The target is a DUF982 domain-containing protein from the Rhizobium/Agrobacterium group.

Target sequence: MSVVVTTSASWRAPVLIRIGFGSSEAVRSPSEALDYLVERWPREVGDHHKIALHKCLVATTGAIPVEVAREAFISAAIEAYVLA

Starting antibody Fv, with heavy and light chains each numbered sequentially: VH: QVQLVQSGAEVKKPGASVKVSCKASGYTSRYYFIHWVRQAPGQGLEWMGETFTVTGETTYNEKFKGKATMTRDTSTSTAYMELSSLRSEDTAVYYCTILDLLGSFKFYWGQGTLVTVSS VL: DIVMTQTPLSLSVTPGQPASISCRSSQSFEEHLDFILLEWYLQKPGQSPKLLIYKVSNRASGVPDRFSGSGSGTDFTLKISRVEAEDVGVYYCFQGTHNPPTFGQGTKLEIK

This is the structural model for those sequences.
Amino acid sequence: MSVVVTTSASWRAPVLIRIGFGSSEAVRSPSEALDYLVERWPREVGDHHKIALHKCLVATTGAIPVEVAREAFISAAIEAYVLA
Amino acid sequence: QVQLVQSGAEVKKPGASVKVSCKASGYTSRYYFIHWVRQAPGQGLEWMGETFTVTGETTYNEKFKGKATMTRDTSTSTAYMELSSLRSEDTAVYYCTILDLLGSFKFYWGQGTLVTVSS
Amino acid sequence: DIVMTQTPLSLSVTPGQPASISCRSSQSFEEHLDFILLEWYLQKPGQSPKLLIYKVSNRASGVPDRFSGSGSGTDFTLKISRVEAEDVGVYYCFQGTHNPPTFGQGTKLEIK
Repeated sequence: MSVVVTTSASWRAPVLIRIGFGSSEAVRSPSEALDYLVERWPREVGDHHKIALHKCLVATTGAIPVEVAREAFISAAIEAYVLA
Repeated sequence: QVQLVQSGAEVKKPGASVKVSCKASGYTSRYYFIHWVRQAPGQGLEWMGETFTVTGETTYNEKFKGKATMTRDTSTSTAYMELSSLRSEDTAVYYCTILDLLGSFKFYWGQGTLVTVSS
Repeated sequence: DIVMTQTPLSLSVTPGQPASISCRSSQSFEEHLDFILLEWYLQKPGQSPKLLIYKVSNRASGVPDRFSGSGSGTDFTLKISRVEAEDVGVYYCFQGTHNPPTFGQGTKLEIK
């Protein structure tokens, strides 16, 4: 497998999410979003989950604007009922 | 260029199991979904389930829960589908496909594996 | 589950003439971020399915430009501007946007 050069460029505004009953958590970049989408997302993944994985991953390579990934992440968070 | 190579054709008796492998090569990311699709003789294509290769999490078509078990080995870039308690109606060509999340976001297909179940 | 309905199920075409295959989904696809995992495949007799069109309208590598895809919402179309003998086979539409991914029932194209 090739190693993809990634960036951790931040969003202008974080996305606030809440998983479970804890405090909301700020997600500030596509790479942080990937951590949530892969490791912490509700198990019944939906249509927008795949889109968010794709857009966030591609954004980490610099191929698309990070704000495009932010919109995709918000849609996945709404779908998963985790948007705070 | 993404390539999927599946294990060879199998002939099995009713009640046996079979494990089909699918080795992926030529892609740039470990982020992908492996899907399994079957095509019974003279029939259309039927989605069986998917595995997200990073986590190993699998989602099954309800029709195949209990029949199919899908796993993967990240060290070899190989996915597996095991079919248990084979019956004659399990005779089909089984395809693996991947959705490459980093690349062009399209599906790539293996060559298919014919599983024949006969008495 | 999303039902993908193809019409027609069978098509006989004189070589050199156009062909059109429709695929209708039971639920609309959101055009969010220009992203719809809708694909068209051709399965020639005795072969594996081969990708023709991905993301509604993108031709796969090596696919002749006489093949084109279009559509939005619930209605999607594969067009062949001039059918050739090598185009014989069964055409499937496929959606991967909604879980579970589903295929249309297929359209058999024959040369008249």

The structures here are computed rather than measured, so every effect on binding is a prediction.

The first mutant is heavy L101N, in CDR-H3, where the leucine packs against target L53 and its backbone hydrogen-bonds to target H54. Predicted binding is sharply reduced, and the starting design remains the template. No reliable pose emerges. Asparagine is close to leucine in size but polar, so it probably makes a poor partner for the nonpolar L53.

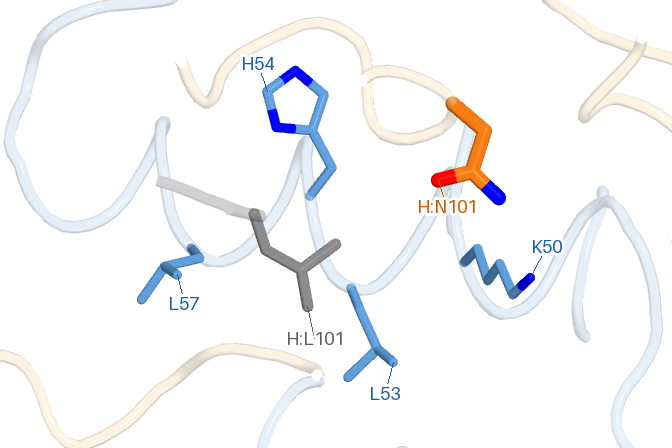
Heavy L101N overlaid on the template's pose near target K50, L53, H54 and L57, with the old side chain gray, the new one orange and target residues blue. Throughout, dashed lines are the polar contacts of just the one model drawn; a bond that most other predictions lack is treated as absent in the text.

Next, heavy F33Y is combined with light H32F. Heavy F33 lies against target K50 and L53, while light H32 has no stable contact. The pair is predicted to improve binding and becomes the template. Heavy Y33 keeps the same partners, light F32 packs against target D47, H48 and I51, and light E31 gains a hydrogen bond to H48. The added packing is a plausible cause, though neither mutation is tested alone.

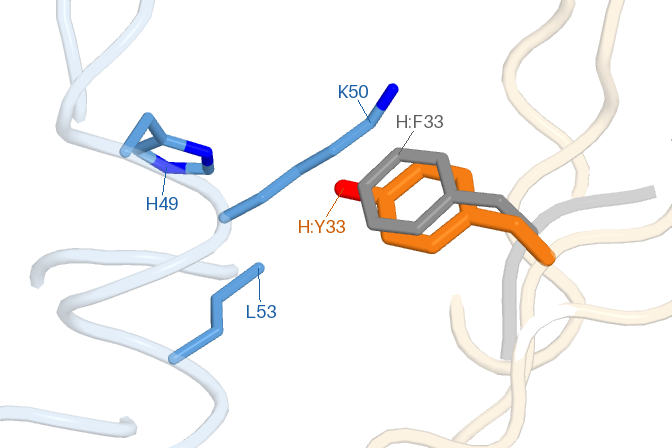
Heavy F33Y with target H49, K50 and L53.

Heavy E50D shortens the acidic side chain that forms a salt bridge with target K50. Predicted binding is essentially unchanged, so the template keeps glutamate. The aspartate makes no lasting contact, but the backbones of light G96 and T97 now hydrogen-bond to K50. These bonds, along with the retained negative charge, may offset the lost bridge.

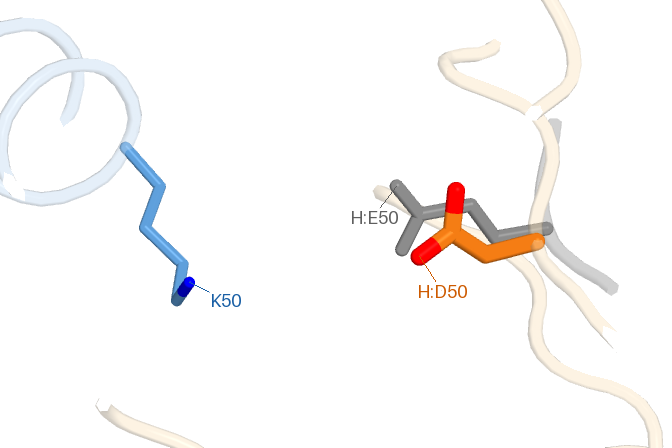
Heavy E50D with target K50.

Heavy F52L/E57F/S104L alters CDR-H2 and CDR-H3 together. In the template, F52 rests on target V38 and L53, and neither E57 nor S104 engages the target consistently. Predicted binding is improved, and all three mutations are carried forward.

Heavy L104 now packs against target H54, while L52 only grazes its partners and F57 has no settled contact. Heavy T55 gains packing on V38 and heavy L99 on K50, but heavy F105 leaves I51 and H54, and light E31 loses its bond to H48. The rearranged packing seems favorable overall, with no way to credit one mutation.

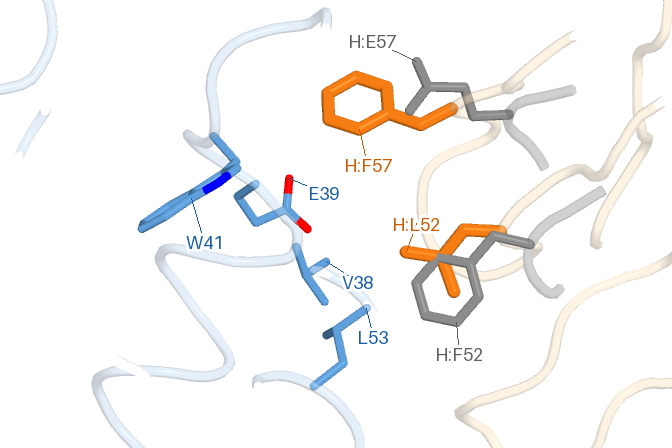
Heavy E57F and F52L with target V38, E39, W41 and L53.

Heavy L104M replaces the leucine that has just settled against target H54. It leaves predicted binding about the same, and leucine stays. Methionine touches both H54 and K50, suggesting that either nonpolar side chain can fill this space and that the extra reach adds little.

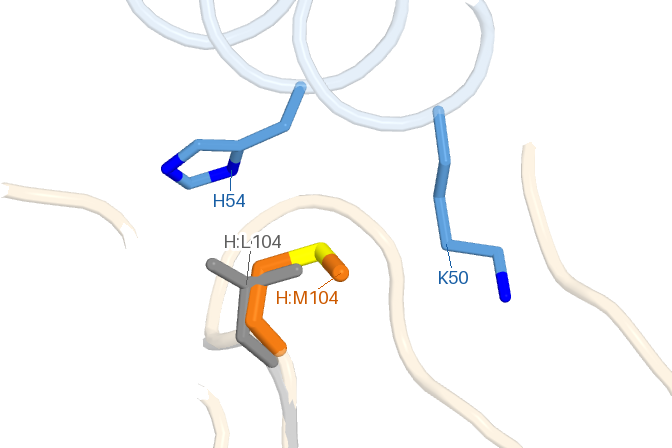
Heavy L104M with target K50 and H54.

Heavy Y33Q removes the CDR-H1 ring that lies along target K50. This is predicted to impair binding, so tyrosine is retained. Glutamine hardly reaches the lysine. Although lysine ends in a charge, its stem is hydrocarbon, and a broad aromatic face probably covers that stem better than a flexible amide does.

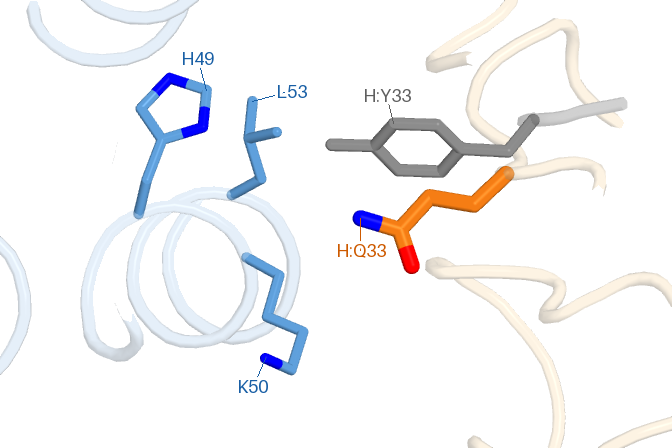
Heavy Y33Q with target H49, K50 and L53.

In heavy Y31H/L101V, the outgoing tyrosine contacts target V38 and L57, and the leucine contacts L53 while its backbone bonds to H54. Predicted binding is reduced, and the template stands. Heavy H31 touches L57 and T61 but not V38. Heavy V101 touches only L57, without the backbone bond, and heavy Y33 and L99 both come away from K50. The smaller side chains may fit this surface less well, though their effects cannot be separated.

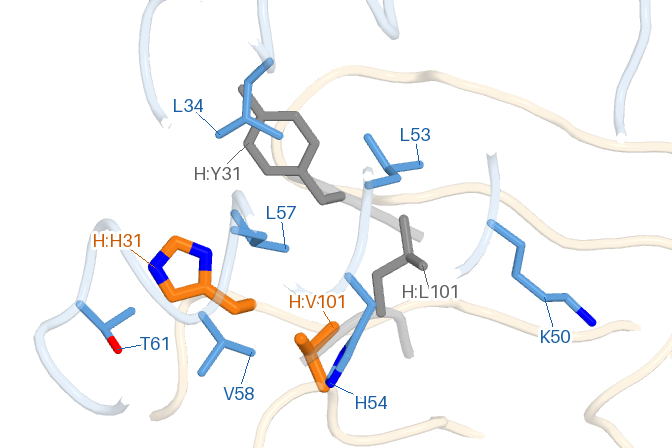
Heavy L101V and Y31H with target residues including L53, H54, L57 and T61.

Light D34Y/F35Y/N99F changes CDR-L1 and CDR-L3. D34 brushes target K55, F35 packs against K50, I51 and H54, and the backbone of N99 hydrogen-bonds to D47. The mutant is predicted to impair binding severely and is set aside. Its pose is too uncertain to reveal contacts. Every replacement is larger than the original, so crowding is possible, but the responsible position is unknown.

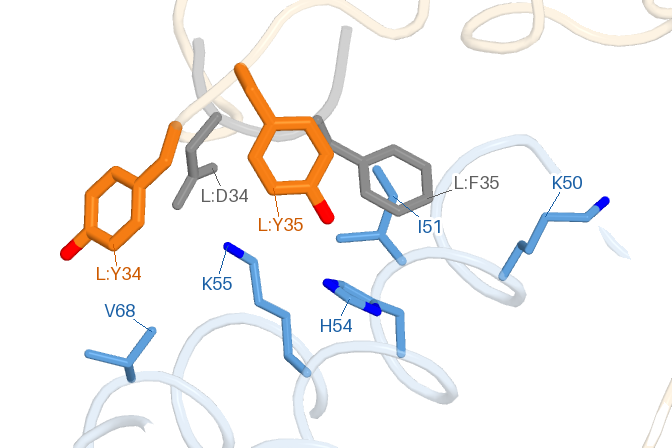
Light F35Y and D34Y overlaid on the template's pose near target K50, I51, H54 and K55.

Heavy E50N returns to the salt-bridge partner of target K50, this time with a neutral amide. Predicted binding is greatly reduced, and glutamate stays. The model cannot place the antibody with confidence. Asparagine and the tolerated aspartate have nearly the same shape, which suggests that negative charge near K50 matters more than a direct salt bridge.

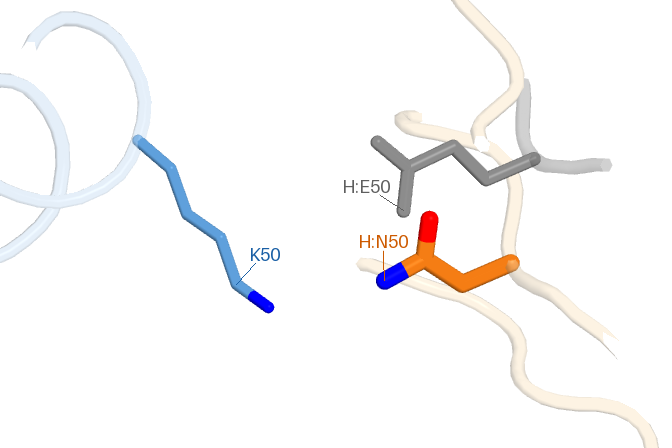
Heavy E50N with target K50.

Heavy Y31F/L99S/L104N changes residues that pack against target V38 and L57 (Y31), K50 (L99) and H54 (L104). Predicted binding is much reduced, and none of the mutations is kept. There is no dependable pose to inspect. Turning two leucines polar could strip nonpolar cover from K50 and H54, although the loss of the tyrosine hydroxyl may also contribute.

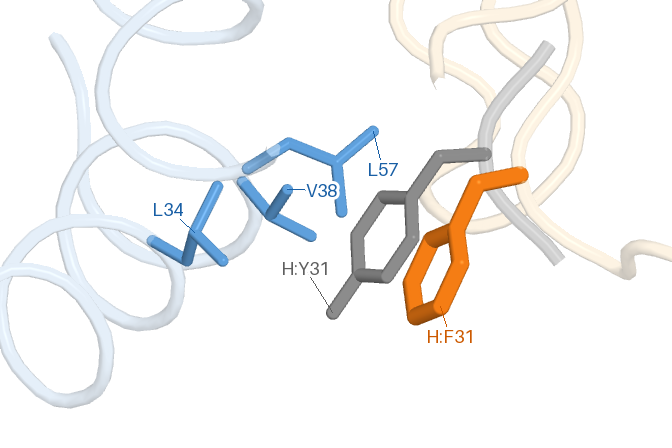
Heavy Y31F overlaid on the template's pose near target L34, V38 and L57.

Light E31L replaces a CDR-L1 glutamate that has no persistent target contact in the current template. The mutation is predicted to improve binding and joins the template. Leucine makes no stable contact either, but light F32 gains packing on target S75, the light L33 backbone bonds to K55, and heavy L52 packs against L53. The effect looks indirect, perhaps through a change in how the loop sits.

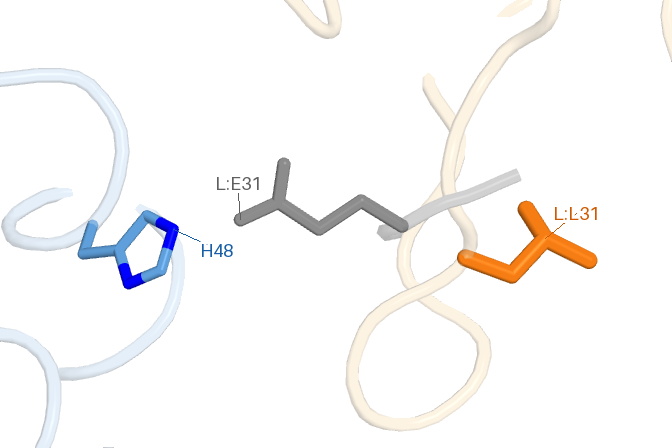
Light E31L with target H48.

Light G96A adds a methyl group to a CDR-L3 residue with no regular target contact. Predicted binding is strongly reduced, so glycine remains. The pose shifts: the alanine backbone bonds to target K50 and heavy F105 meets H54, but heavy E50 loses its salt bridge, heavy F57 leaves V45 and heavy L104 leaves H54. Glycine probably provides room or a backbone conformation that alanine cannot.

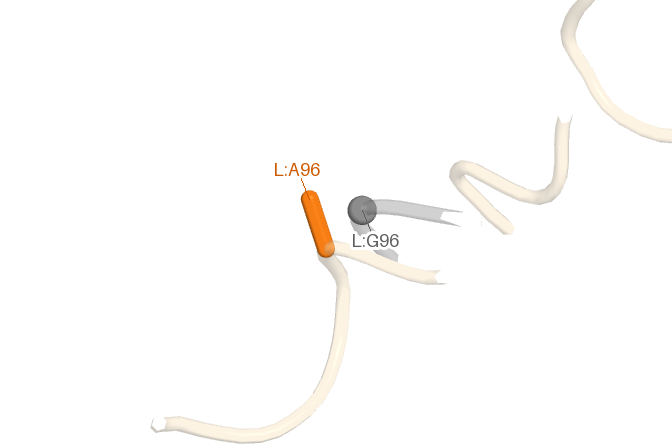
Light G96A, with no target residue close enough to be drawn.

Heavy F57Y adds a hydroxyl to a ring that by now packs against target R43 and V45. Predicted binding is effectively unchanged, and the template keeps phenylalanine. Tyrosine preserves the packing and hydrogen-bonds to the R43 backbone, while light L33 loses packing on K55. A new hydrogen bond need not bring a net gain, since its partners must first give up bonds to water.

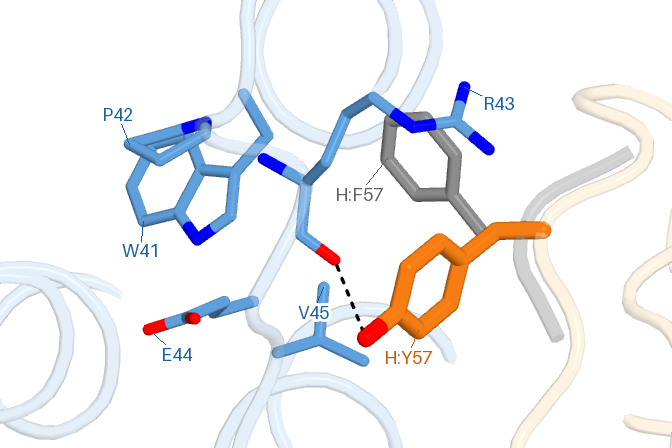
Heavy F57Y with the target loop from W41 to V45.

Heavy L52N is paired with light F32L. The leucine sits against target L53, and the phenylalanine spans H48, I51, A72 and S75. Together they are predicted to impair binding greatly, and both are discarded. No convincing pose is found. A polar amide beside L53, a smaller side chain in place of the ring, or both could be responsible.

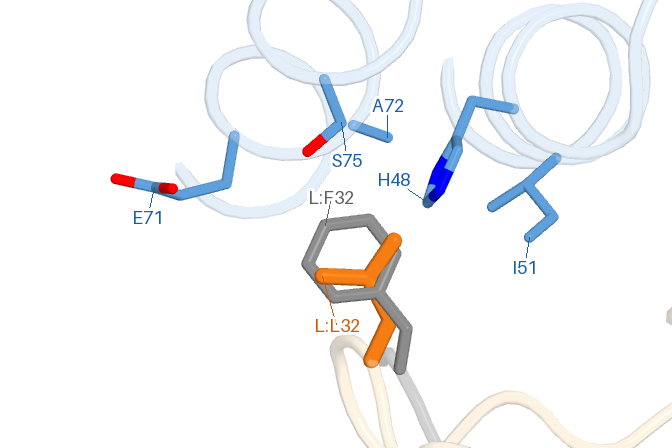
Light F32L with target H48, I51, E71, A72 and S75.

Light P101Y puts a large side chain in place of a CDR-L3 proline that makes no sustained target contact. Predicted binding is improved, and this mutant becomes the template. Tyrosine hydrogen-bonds to target K50, and heavy L101 adds packing on H54 and L57. Light F32 trades H48 and I51 for D47, while heavy L52 leaves L53. Giving the lysine another polar partner probably helps, as may the accompanying repacking.

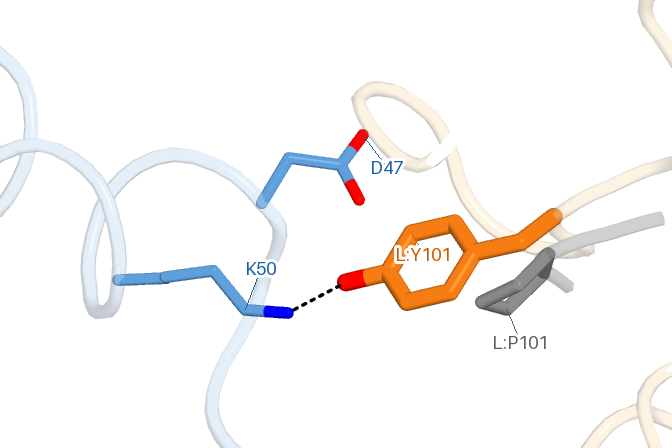
Light P101Y with target D47 and K50.

Heavy V54P/L101P is combined with light F32L. Heavy V54 contacts target V38, heavy L101 packs against L53, H54 and L57 with a backbone bond to H54, and light F32 rests on D47. The combination is predicted to impair binding, so the template is kept.

Heavy P54 has no firm contact, heavy P101 keeps the backbone bond but loses packing on H54, and light L32 only skims H48 and I51. Heavy Y31 gains V38, and heavy Y33 and L52 gain L53, apparently without making up the difference. The three mutations' shares remain unresolved.

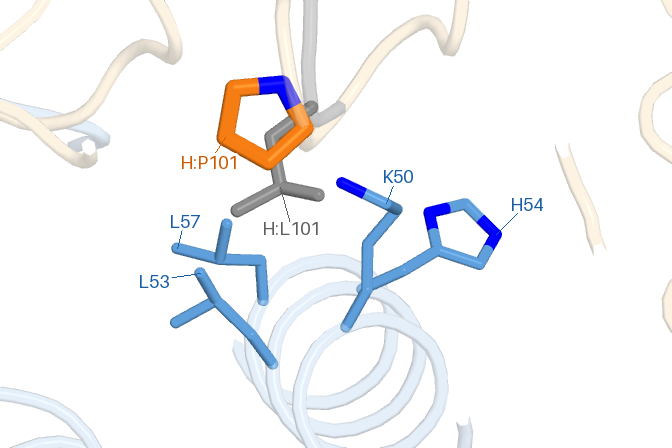
Heavy L101P with target K50, L53, H54 and L57.

The best design overall carries heavy F33Y/F52L/E57F/S104L and light E31L/H32F/P101Y. Its predicted binding is greatly improved over the start, and its interface is modeled with confidence.

Final sequence: VH: QVQLVQSGAEVKKPGASVKVSCKASGYTSRYYYIHWVRQAPGQGLEWMGETLTVTGFTTYNEKFKGKATMTRDTSTSTAYMELSSLRSEDTAVYYCTILDLLGLFKFYWGQGTLVTVSS VL: DIVMTQTPLSLSVTPGQPASISCRSSQSFELFLDFILLEWYLQKPGQSPKLLIYKVSNRASGVPDRFSGSGSGTDFTLKISRVEAEDVGVYYCFQGTHNPYTFGQGTKLEIK

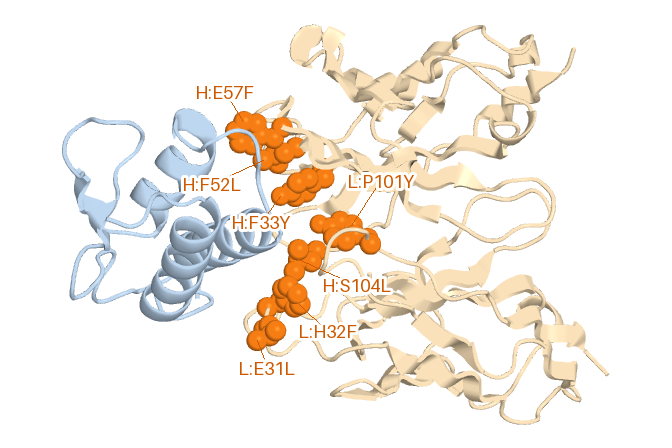
The final complex, with the target pale blue, the binder pale orange and side chains that differ from the start as orange spheres.

The predictions favor a binder that surrounds target K50 with both polar and nonpolar partners: an acid at heavy 50, a hydrogen-bonding tyrosine at light 101, an aromatic ring at heavy 33 and leucine at heavy 99. Along the same helix, L53, H54, L57 and V58 suit mainly nonpolar cover from heavy Y31, L101 and L102, with leucine or methionine at heavy 104. Backbone bonds from heavy 101 and 102 to H54 complete that patch.

Around this core, the favored design places light F35 against I51 and H54, light F32 against D47, and hydrogen bonds from light H98 and N99 to D47. Heavy V54 and T55 cover V38, and either phenylalanine or tyrosine at heavy 57 suits the loop bearing R43 and V45.

The predictions argue against neutralizing heavy 50, putting a polar amide at heavy 33 or 101, and enlarging light G96. Grouped mutations also cast doubt, less conclusively, on shrinking light F32 or heavy L101, making heavy 52, 99 or 104 polar, and adding bulk at light 34, 35 and 99.